Single mutations in a minibinder directed at ribosomal protein S18-alanine N-acetyltransferase

Target sequence: MAIQNPLPNLTFEPMRLCDLQEIIKIENECFEDPWSETYYALSLKRPRSSEHFYAARHENSIVGYIVFSILHEEAHILNLAVPVAYRRQGIAKYLLTSALKMIQAHDGREVFLEVAVSNLPAQYLYRQFGFRICGTRKNYYGRSKDAYVFRKGEEIHVV

Starting binder sequence: MESVAAQLLEQLKLFFGDSEEGARAAEEVAERKSERYSEEKLREYLEYYRRPEREWREGERRPAQ

The two are predicted to dock like this:
């Protein structure tokens, strides 16, 4: 299997309010039901200490972003986007790796996320990172559009 | 009235879904948190699990990749 050849000199930095229009363009491209500009603007102006909005950059362009939360020893991946033009270059893996390193550095031991049952590429990525299904939310994304709940981290039991 | 732990369990059941697997996960996570955290921290988790549904509406947090 061929190894993805990642873009050189990627950085992992907090989103800034001046990035807003670039983020919204990517958000609208990537999702049928995008997060609102208002939500991003408020979050960047008045960040909650548990929430982390980070972008991957290449030569001053945003090539992807990830939003995650950390509350005590538990974290959630809330959003992950890579514009179509930059897909299959290892950027989603870079974003997830970088976020998981931060989560571990903040004493996170357990990470959850939701992913559409139909989103097989994302599910494959998450399984590569050790995420496993631990629940199913019916109609989470709309009628007949279920979500899996994925979990990575500390084992709940040894039996 | 229900304890904070009981209220958190109800939110976790919504989060993990109503499958047998999800119900088991909700109970295990709720029990572990009740054993590990103070009531104050349990209230922070309760507020957190209530907030995503209220603020983002269900379905708004979808991974792209």

The target is ribosomal protein S18-alanine N-acetyltransferase, and the binder is a 65-residue miniprotein with three helices and a C-terminal tail. The site consists largely of target β-strands and their adjoining loops. Binder helix 1 places Phe15 and Phe16 against target Phe112 and Val149. Helix 2 runs past target Ile133 and Cys134 and presents basic side chains to target Glu73, Glu74 and Glu110. Helix 3 lays Tyr45, Tyr48 and Tyr49 along the target segment from Ser69 to His76.

All structures and binding effects described here are computed estimates, and none has been tested by experiment. Each variant is made from, and compared with, the parent sequence, meaning the best design at that point. Mutations always refer to the binder.

(1) The predicted effect of Glu21→Tyr on binding is strongly negative. In the parent, Glu21 of helix 2 lies against target Ile133 and Cys134. The tyrosine only grazes Cys134, and the salt bridge between binder Arg36 and target Glu154 disappears. Although an aromatic ring might seem a good partner for these nonpolar residues, its rigid bulk probably fits the space poorly. The starting sequence remains the parent.

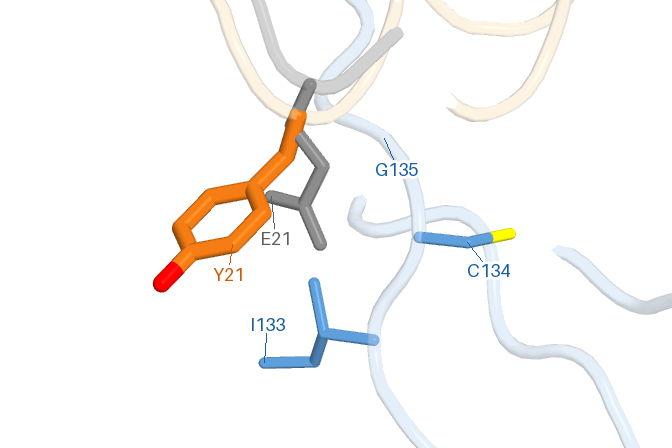
Glu21→Tyr beside target Ile133, Cys134 and Gly135, with the old side chain in gray, the new one in orange and target residues in blue. Only one of the repeated predictions is pictured each time, with dashes for its possible hydrogen bonds; a bond that most other predictions lack is treated as absent in the text.

(2) The Tyr45→Lys variant shows much poorer predicted binding. Tyr45, in helix 3, rests on target Leu71, His72 and Glu74 and forms a hydrogen bond to the Leu71 backbone. With lysine here, the binder cannot be placed reliably on the target. A flexible, charged chain presumably cannot replace a ring that both covers this surface and holds a hydroxyl in position. The mutation is discarded.

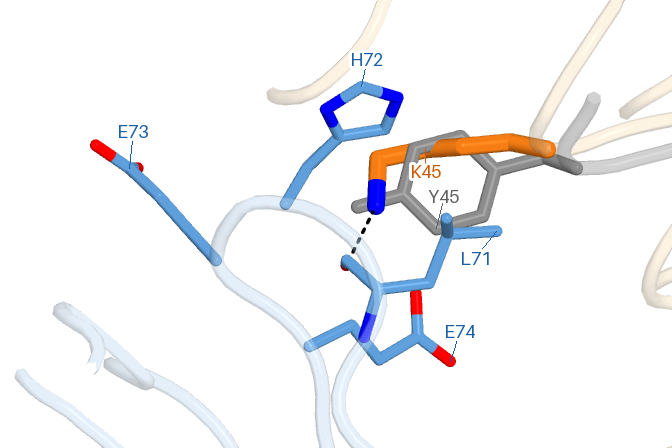
Tyr45→Lys with target Leu71, His72, Glu73 and Glu74.

(3) In the Asp18→Glu variant, the binder's modeled hold on the target is essentially unchanged. Position 18 lies in the loop after helix 1, where either side chain makes only glancing contact with target Thr136. The extra methylene preserves the charge and reaches no new partner, and the parent keeps Asp18.

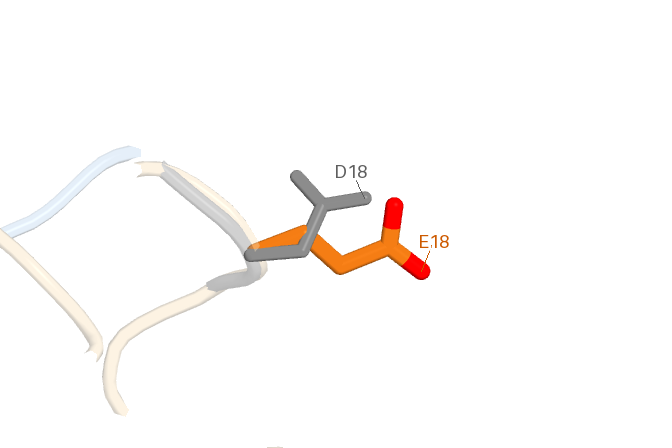
Asp18→Glu, with no target residue near enough to be drawn.

(4) Bearing the Glu28→His substitution, the binder is predicted to bind the target less strongly. Glu28, in helix 2, brushes target Ile156 and His157, whereas the histidine finds no lasting partner. Elsewhere, binder Arg62 gains contact with target Asp33. These small differences do not readily explain the decline, and the mutation is not kept.

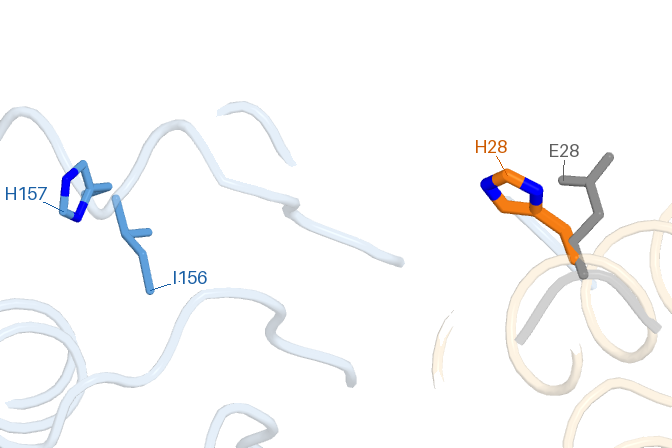
Glu28→His near target Ile156 and His157.

(5) The computed effect of Glu28→Asn on binding is about neutral. Like histidine, asparagine gives up the faint contact with target Ile156 and His157. Binder Arg36 loses its salt bridge to target Glu154 but settles against Glu73, while binder Arg51 pairs with target Glu51. The negative charge at position 28 thus appears dispensable in this parent, so its removal alone is unlikely to explain the histidine result. Glu28 is retained.

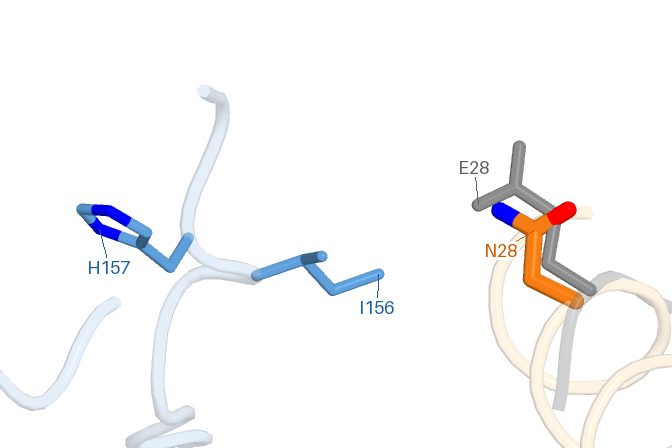
Glu28→Asn near target Ile156 and His157.

(6) The Phe15→Ile variant shows far poorer binding in the model. Phe15 of helix 1 nestles among target His76, Phe112, Glu114 and Val149, and its backbone forms a hydrogen bond to target Arg137. The variant yields no dependable bound arrangement. Isoleucine is also hydrophobic, but it is shorter and β-branched, which suggests that this patch needs the reach and flat face of the ring. Phe15 stays.

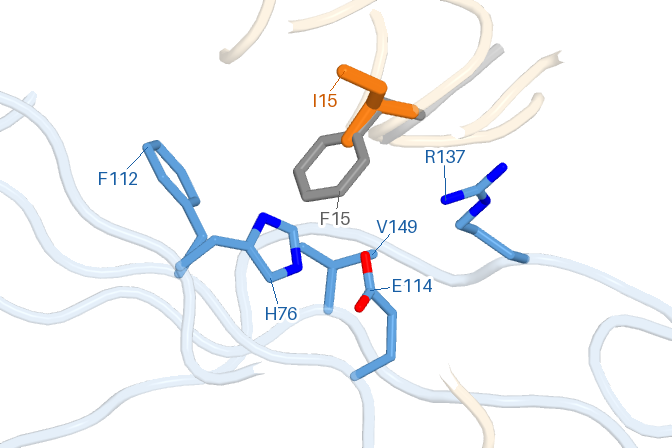
Phe15→Ile among target His76, Phe112, Glu114, Arg137 and Val149.

(7) In the Ala25→Leu variant, the binder's predicted hold on the target is weaker. Ala25, in helix 2, scarcely reaches target Cys134. Leucine makes fuller contact, but binder Glu21, one helical turn away, loses its own contact with that cysteine. Binder Arg51 gains a salt bridge to target Glu51, and binder Arg36 loses its bridge to target Glu154. The large side chain may crowd its neighbor away from Cys134, and it is not carried forward.

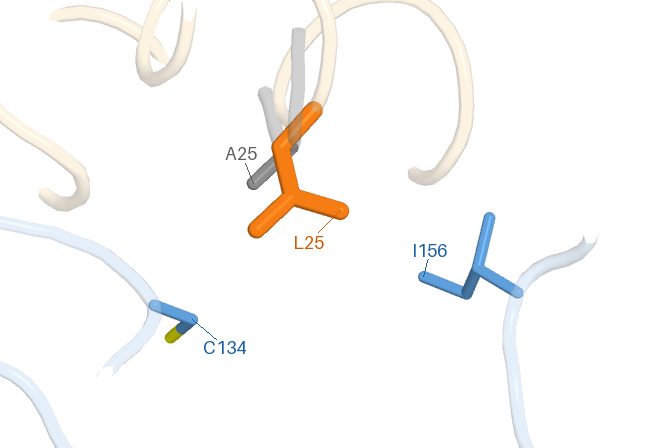
Ala25→Leu with target Cys134 and Ile156.

(8) Bearing the Tyr37→Ile substitution, the binder is expected to bind the target much less strongly. From the loop between helices 2 and 3, Tyr37 leans on target His72 and forms a hydrogen bond to Glu73. The variant's position on the target is too uncertain for new contacts to be assigned. Isoleucine has neither a ring nor a hydroxyl, and probably cannot engage this target loop in the same way. The parent is unchanged.

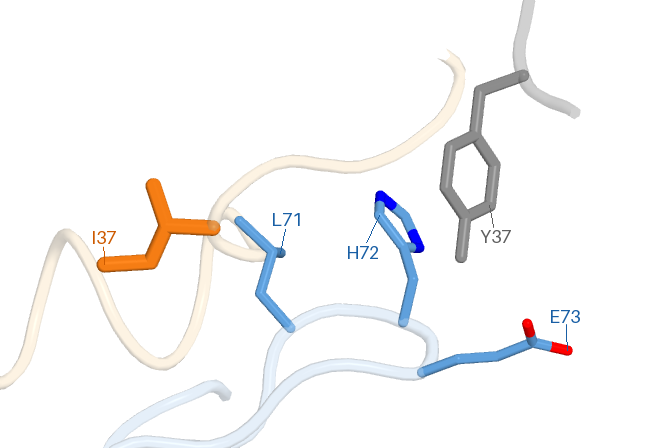
Tyr37→Ile, with the variant superimposed on the earlier design's pose beside target Leu71, His72 and Glu73.

(9) The predicted effect of Ala25→Thr on binding is positive. Where alanine only skimmed target Cys134, threonine sits against it and forms a hydrogen bond to its backbone. Binder Glu28 also gains a salt bridge to target Arg151, although binder Arg36 loses its bridge to target Glu154. Unlike leucine, threonine leaves the contacts of binder Glu21 intact. The comparison suggests that this position rewards a compact side chain able to bond with an exposed backbone group. The Ala25→Thr variant becomes the parent sequence.

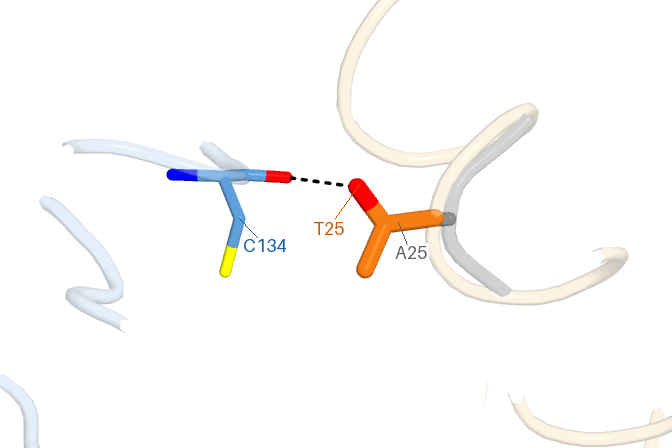
Ala25→Thr beside target Cys134.

(10) The Glu28→Tyr variant shows poorer predicted binding. The tyrosine exchanges the new salt bridge with target Arg151 for contact with target Ile156. Binder Arg32 loses its salt bridge to target Glu110, along with its close approach to the like-charged Arg151, and binder Arg62 gains contact with target Tyr140. The added packing apparently fails to compensate for disturbing this network of charges, so Glu28 stays.

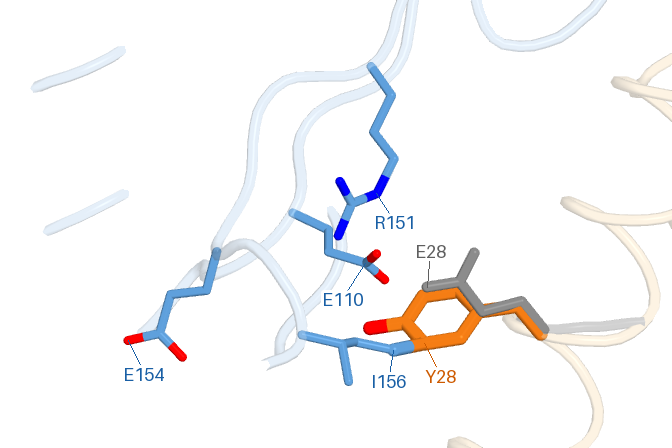
Glu28→Tyr with target Glu110, Arg151, Glu154 and Ile156.

(11) In the Glu21→Ile variant, the binder's computed hold on the target is about the same. Isoleucine maintains contact with target Cys134 but not Ile133. Elsewhere, binder Glu53 gains a salt bridge to target Arg137, and binder Tyr37 loses its packing against target His72. Position 21 therefore seems not to need a charge. Shape may explain why tyrosine fared worse, although that mutation was made in the earlier parent. Glu21 is retained.

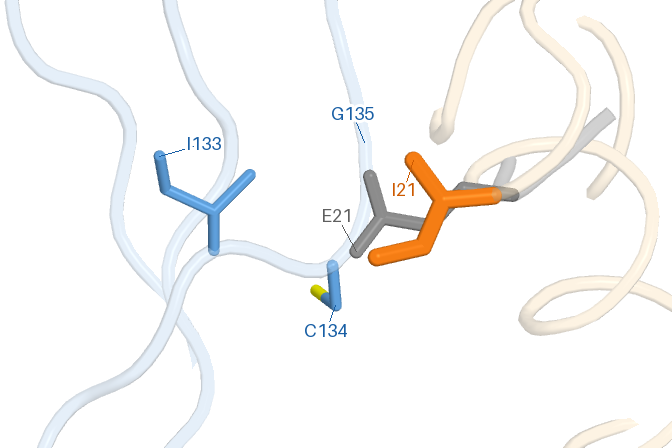
Glu21→Ile beside target Ile133, Cys134 and Gly135.

(12) Bearing the Arg62→Pro substitution, the binder is predicted to bind with essentially unchanged strength. In the current parent, this tail arginine forms a salt bridge with target Glu27, lies against Phe31 and Trp35, and donates a hydrogen bond to the Asp33 backbone. Proline keeps only the Trp35 contact. The partners of Arg62 vary between models, so the tail may be mobile and these interactions worth less than they appear. The parent keeps Arg62.

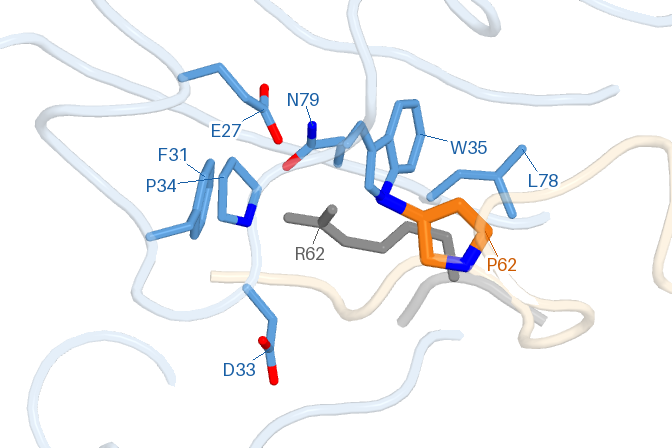
Arg62→Pro with target residues including Glu27, Phe31, Asp33 and Trp35.

(13) The modeled effect of Tyr37→Arg on binding is strongly negative. In this parent, Tyr37 still rests on target His72, though without the hydrogen bond to Glu73. Arginine might be expected to pair with that glutamate, yet no trustworthy placement of the binder emerges. Since both a nonpolar and a basic replacement fare badly, the ring is probably what matters, whether by covering His72 or by supporting the binder's own loop. Tyr37 is kept.

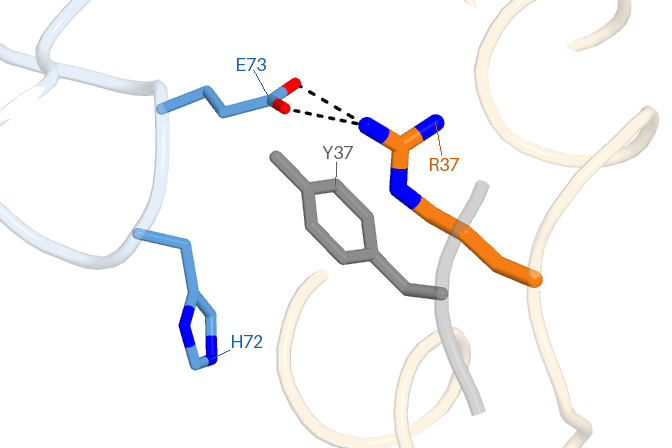
Tyr37→Arg beside target His72 and Glu73.

(14) The Pro63→Gly variant shows roughly unchanged predicted binding. Pro63, in the tail, lightly touches target Glu114 and Tyr141, while glycine makes no persistent contact. The binder shifts on the target, and its Arg51 gains a salt bridge to target Glu51. The backbone rigidity of proline seems to contribute little here, but glycine offers no advantage and is not adopted.

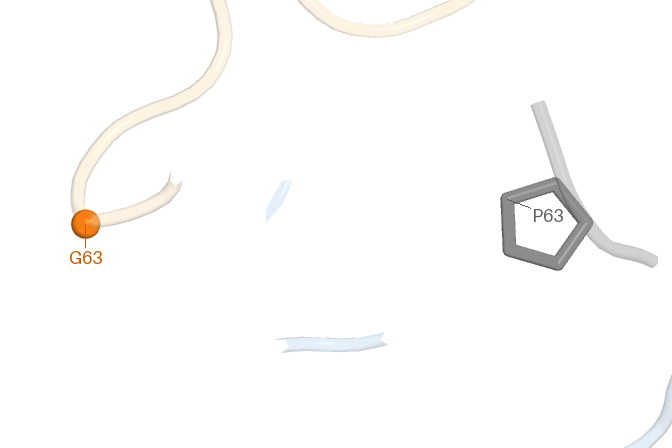
Pro63→Gly, with the old binder superimposed on the new pose and no target residue near enough to be drawn.

(15) In the Pro63→Leu variant, the binder's expected hold on the target is again little changed. Marginal contacts with target Glu114 and Tyr141 give way to equally marginal ones with Leu80 and Asn119, and binder Glu53 comes near the like-charged target Glu51. The larger hydrophobic side chain appears to find no snug fit, consistent with a loosely held tail. Pro63 remains.

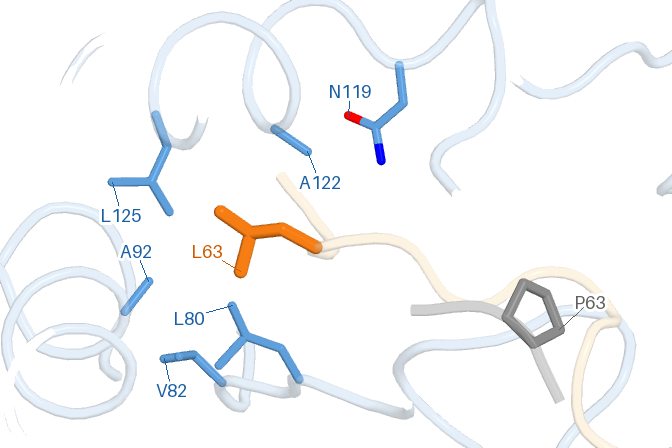
Pro63→Leu, with the old binder superimposed on the new pose and target residues including Leu80 and Asn119.

(16) Bearing the Lys33→Ala substitution, the binder is predicted to bind the target less strongly. Lys33 of helix 2 forms a salt bridge with target Glu74, whereas alanine has no stable contact. Binder Arg51 and Glu53 gain salt bridges to target Glu51 and Arg137, respectively, binder Trp56 meets target Leu78, and binder Arg36 is no longer close to target Arg109. A decline despite these apparent gains suggests that the pairing with Glu74 is valuable. Lys33 is retained.

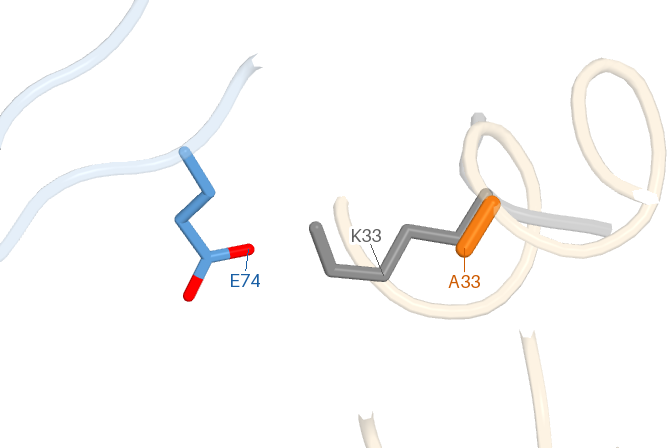
Lys33→Ala beside target Glu74.

(17) The predicted effect of Lys41→Glu on binding is positive. Both side chains at this helix 3 position lie against target His72, but the binder as a whole shifts. Binder Leu14 gains a hydrogen bond from its backbone to target Arg137, binder Tyr48 bonds to the backbone of target Ser69, and binder Arg51 rests against target Arg48. Binder Arg36 moves away from the like-charged target Arg109, while binder Glu28 loses its bridge to target Arg151. The local contact does not explain the gain, which may come from better seating across the interface. The mutation is kept.

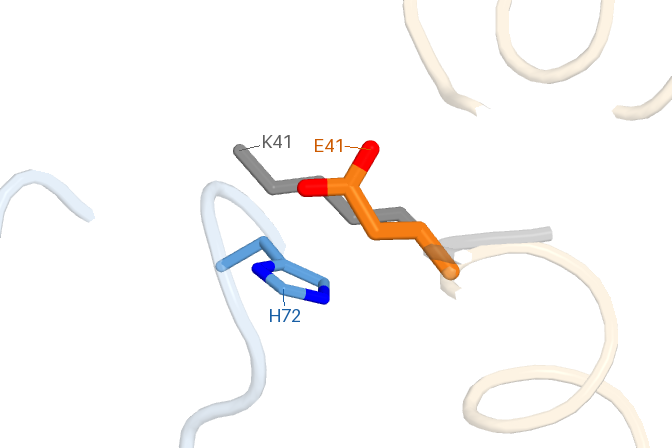
Lys41→Glu beside target His72.

The best design is Ala25→Thr + Lys41→Glu. It is predicted to bind better than the starting sequence, and its interface is modeled with confidence.

Final binder sequence: MESVAAQLLEQLKLFFGDSEEGARTAEEVAERKSERYSEEELREYLEYYRRPEREWREGERRPAQ

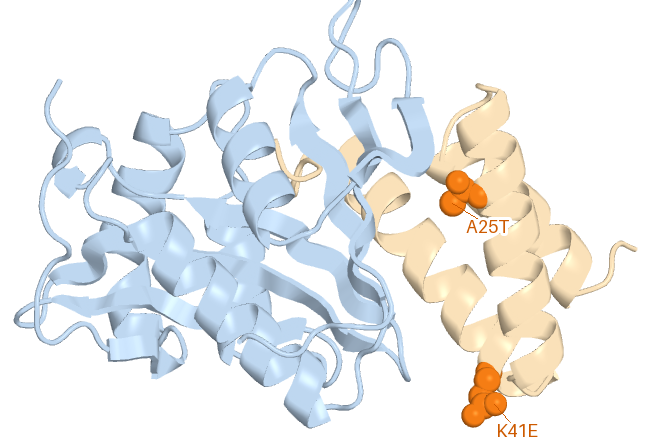
The final complex, with the target in pale blue, the binder in pale orange and the side chains introduced by Ala25→Thr + Lys41→Glu as orange spheres.

Against this target, the predictions favor aromatic side chains at the main anchoring positions: binder Phe15 on the patch around target Phe112 and Val149, and binder Tyr37 and Tyr45 around target His72. Every replacement tried at these positions causes a large predicted loss. Binder Phe16, Tyr48 and Tyr49 extend the same surfaces, although their contributions are not tested by mutation.

Around these anchors, the models favor a small hydrogen-bonding residue at binder position 25, facing the backbone of target Cys134, and a positive charge at position 33, facing target Glu74. Glutamate is preferred to lysine at position 41, perhaps indirectly. Binder positions 18, 62 and 63 tolerate the changes tried without benefiting from them. The predictions argue against removing the anchoring rings or the Lys33 salt bridge, and against the bulky helix 2 replacements tyrosine at 21, leucine at 25, and histidine or tyrosine at 28.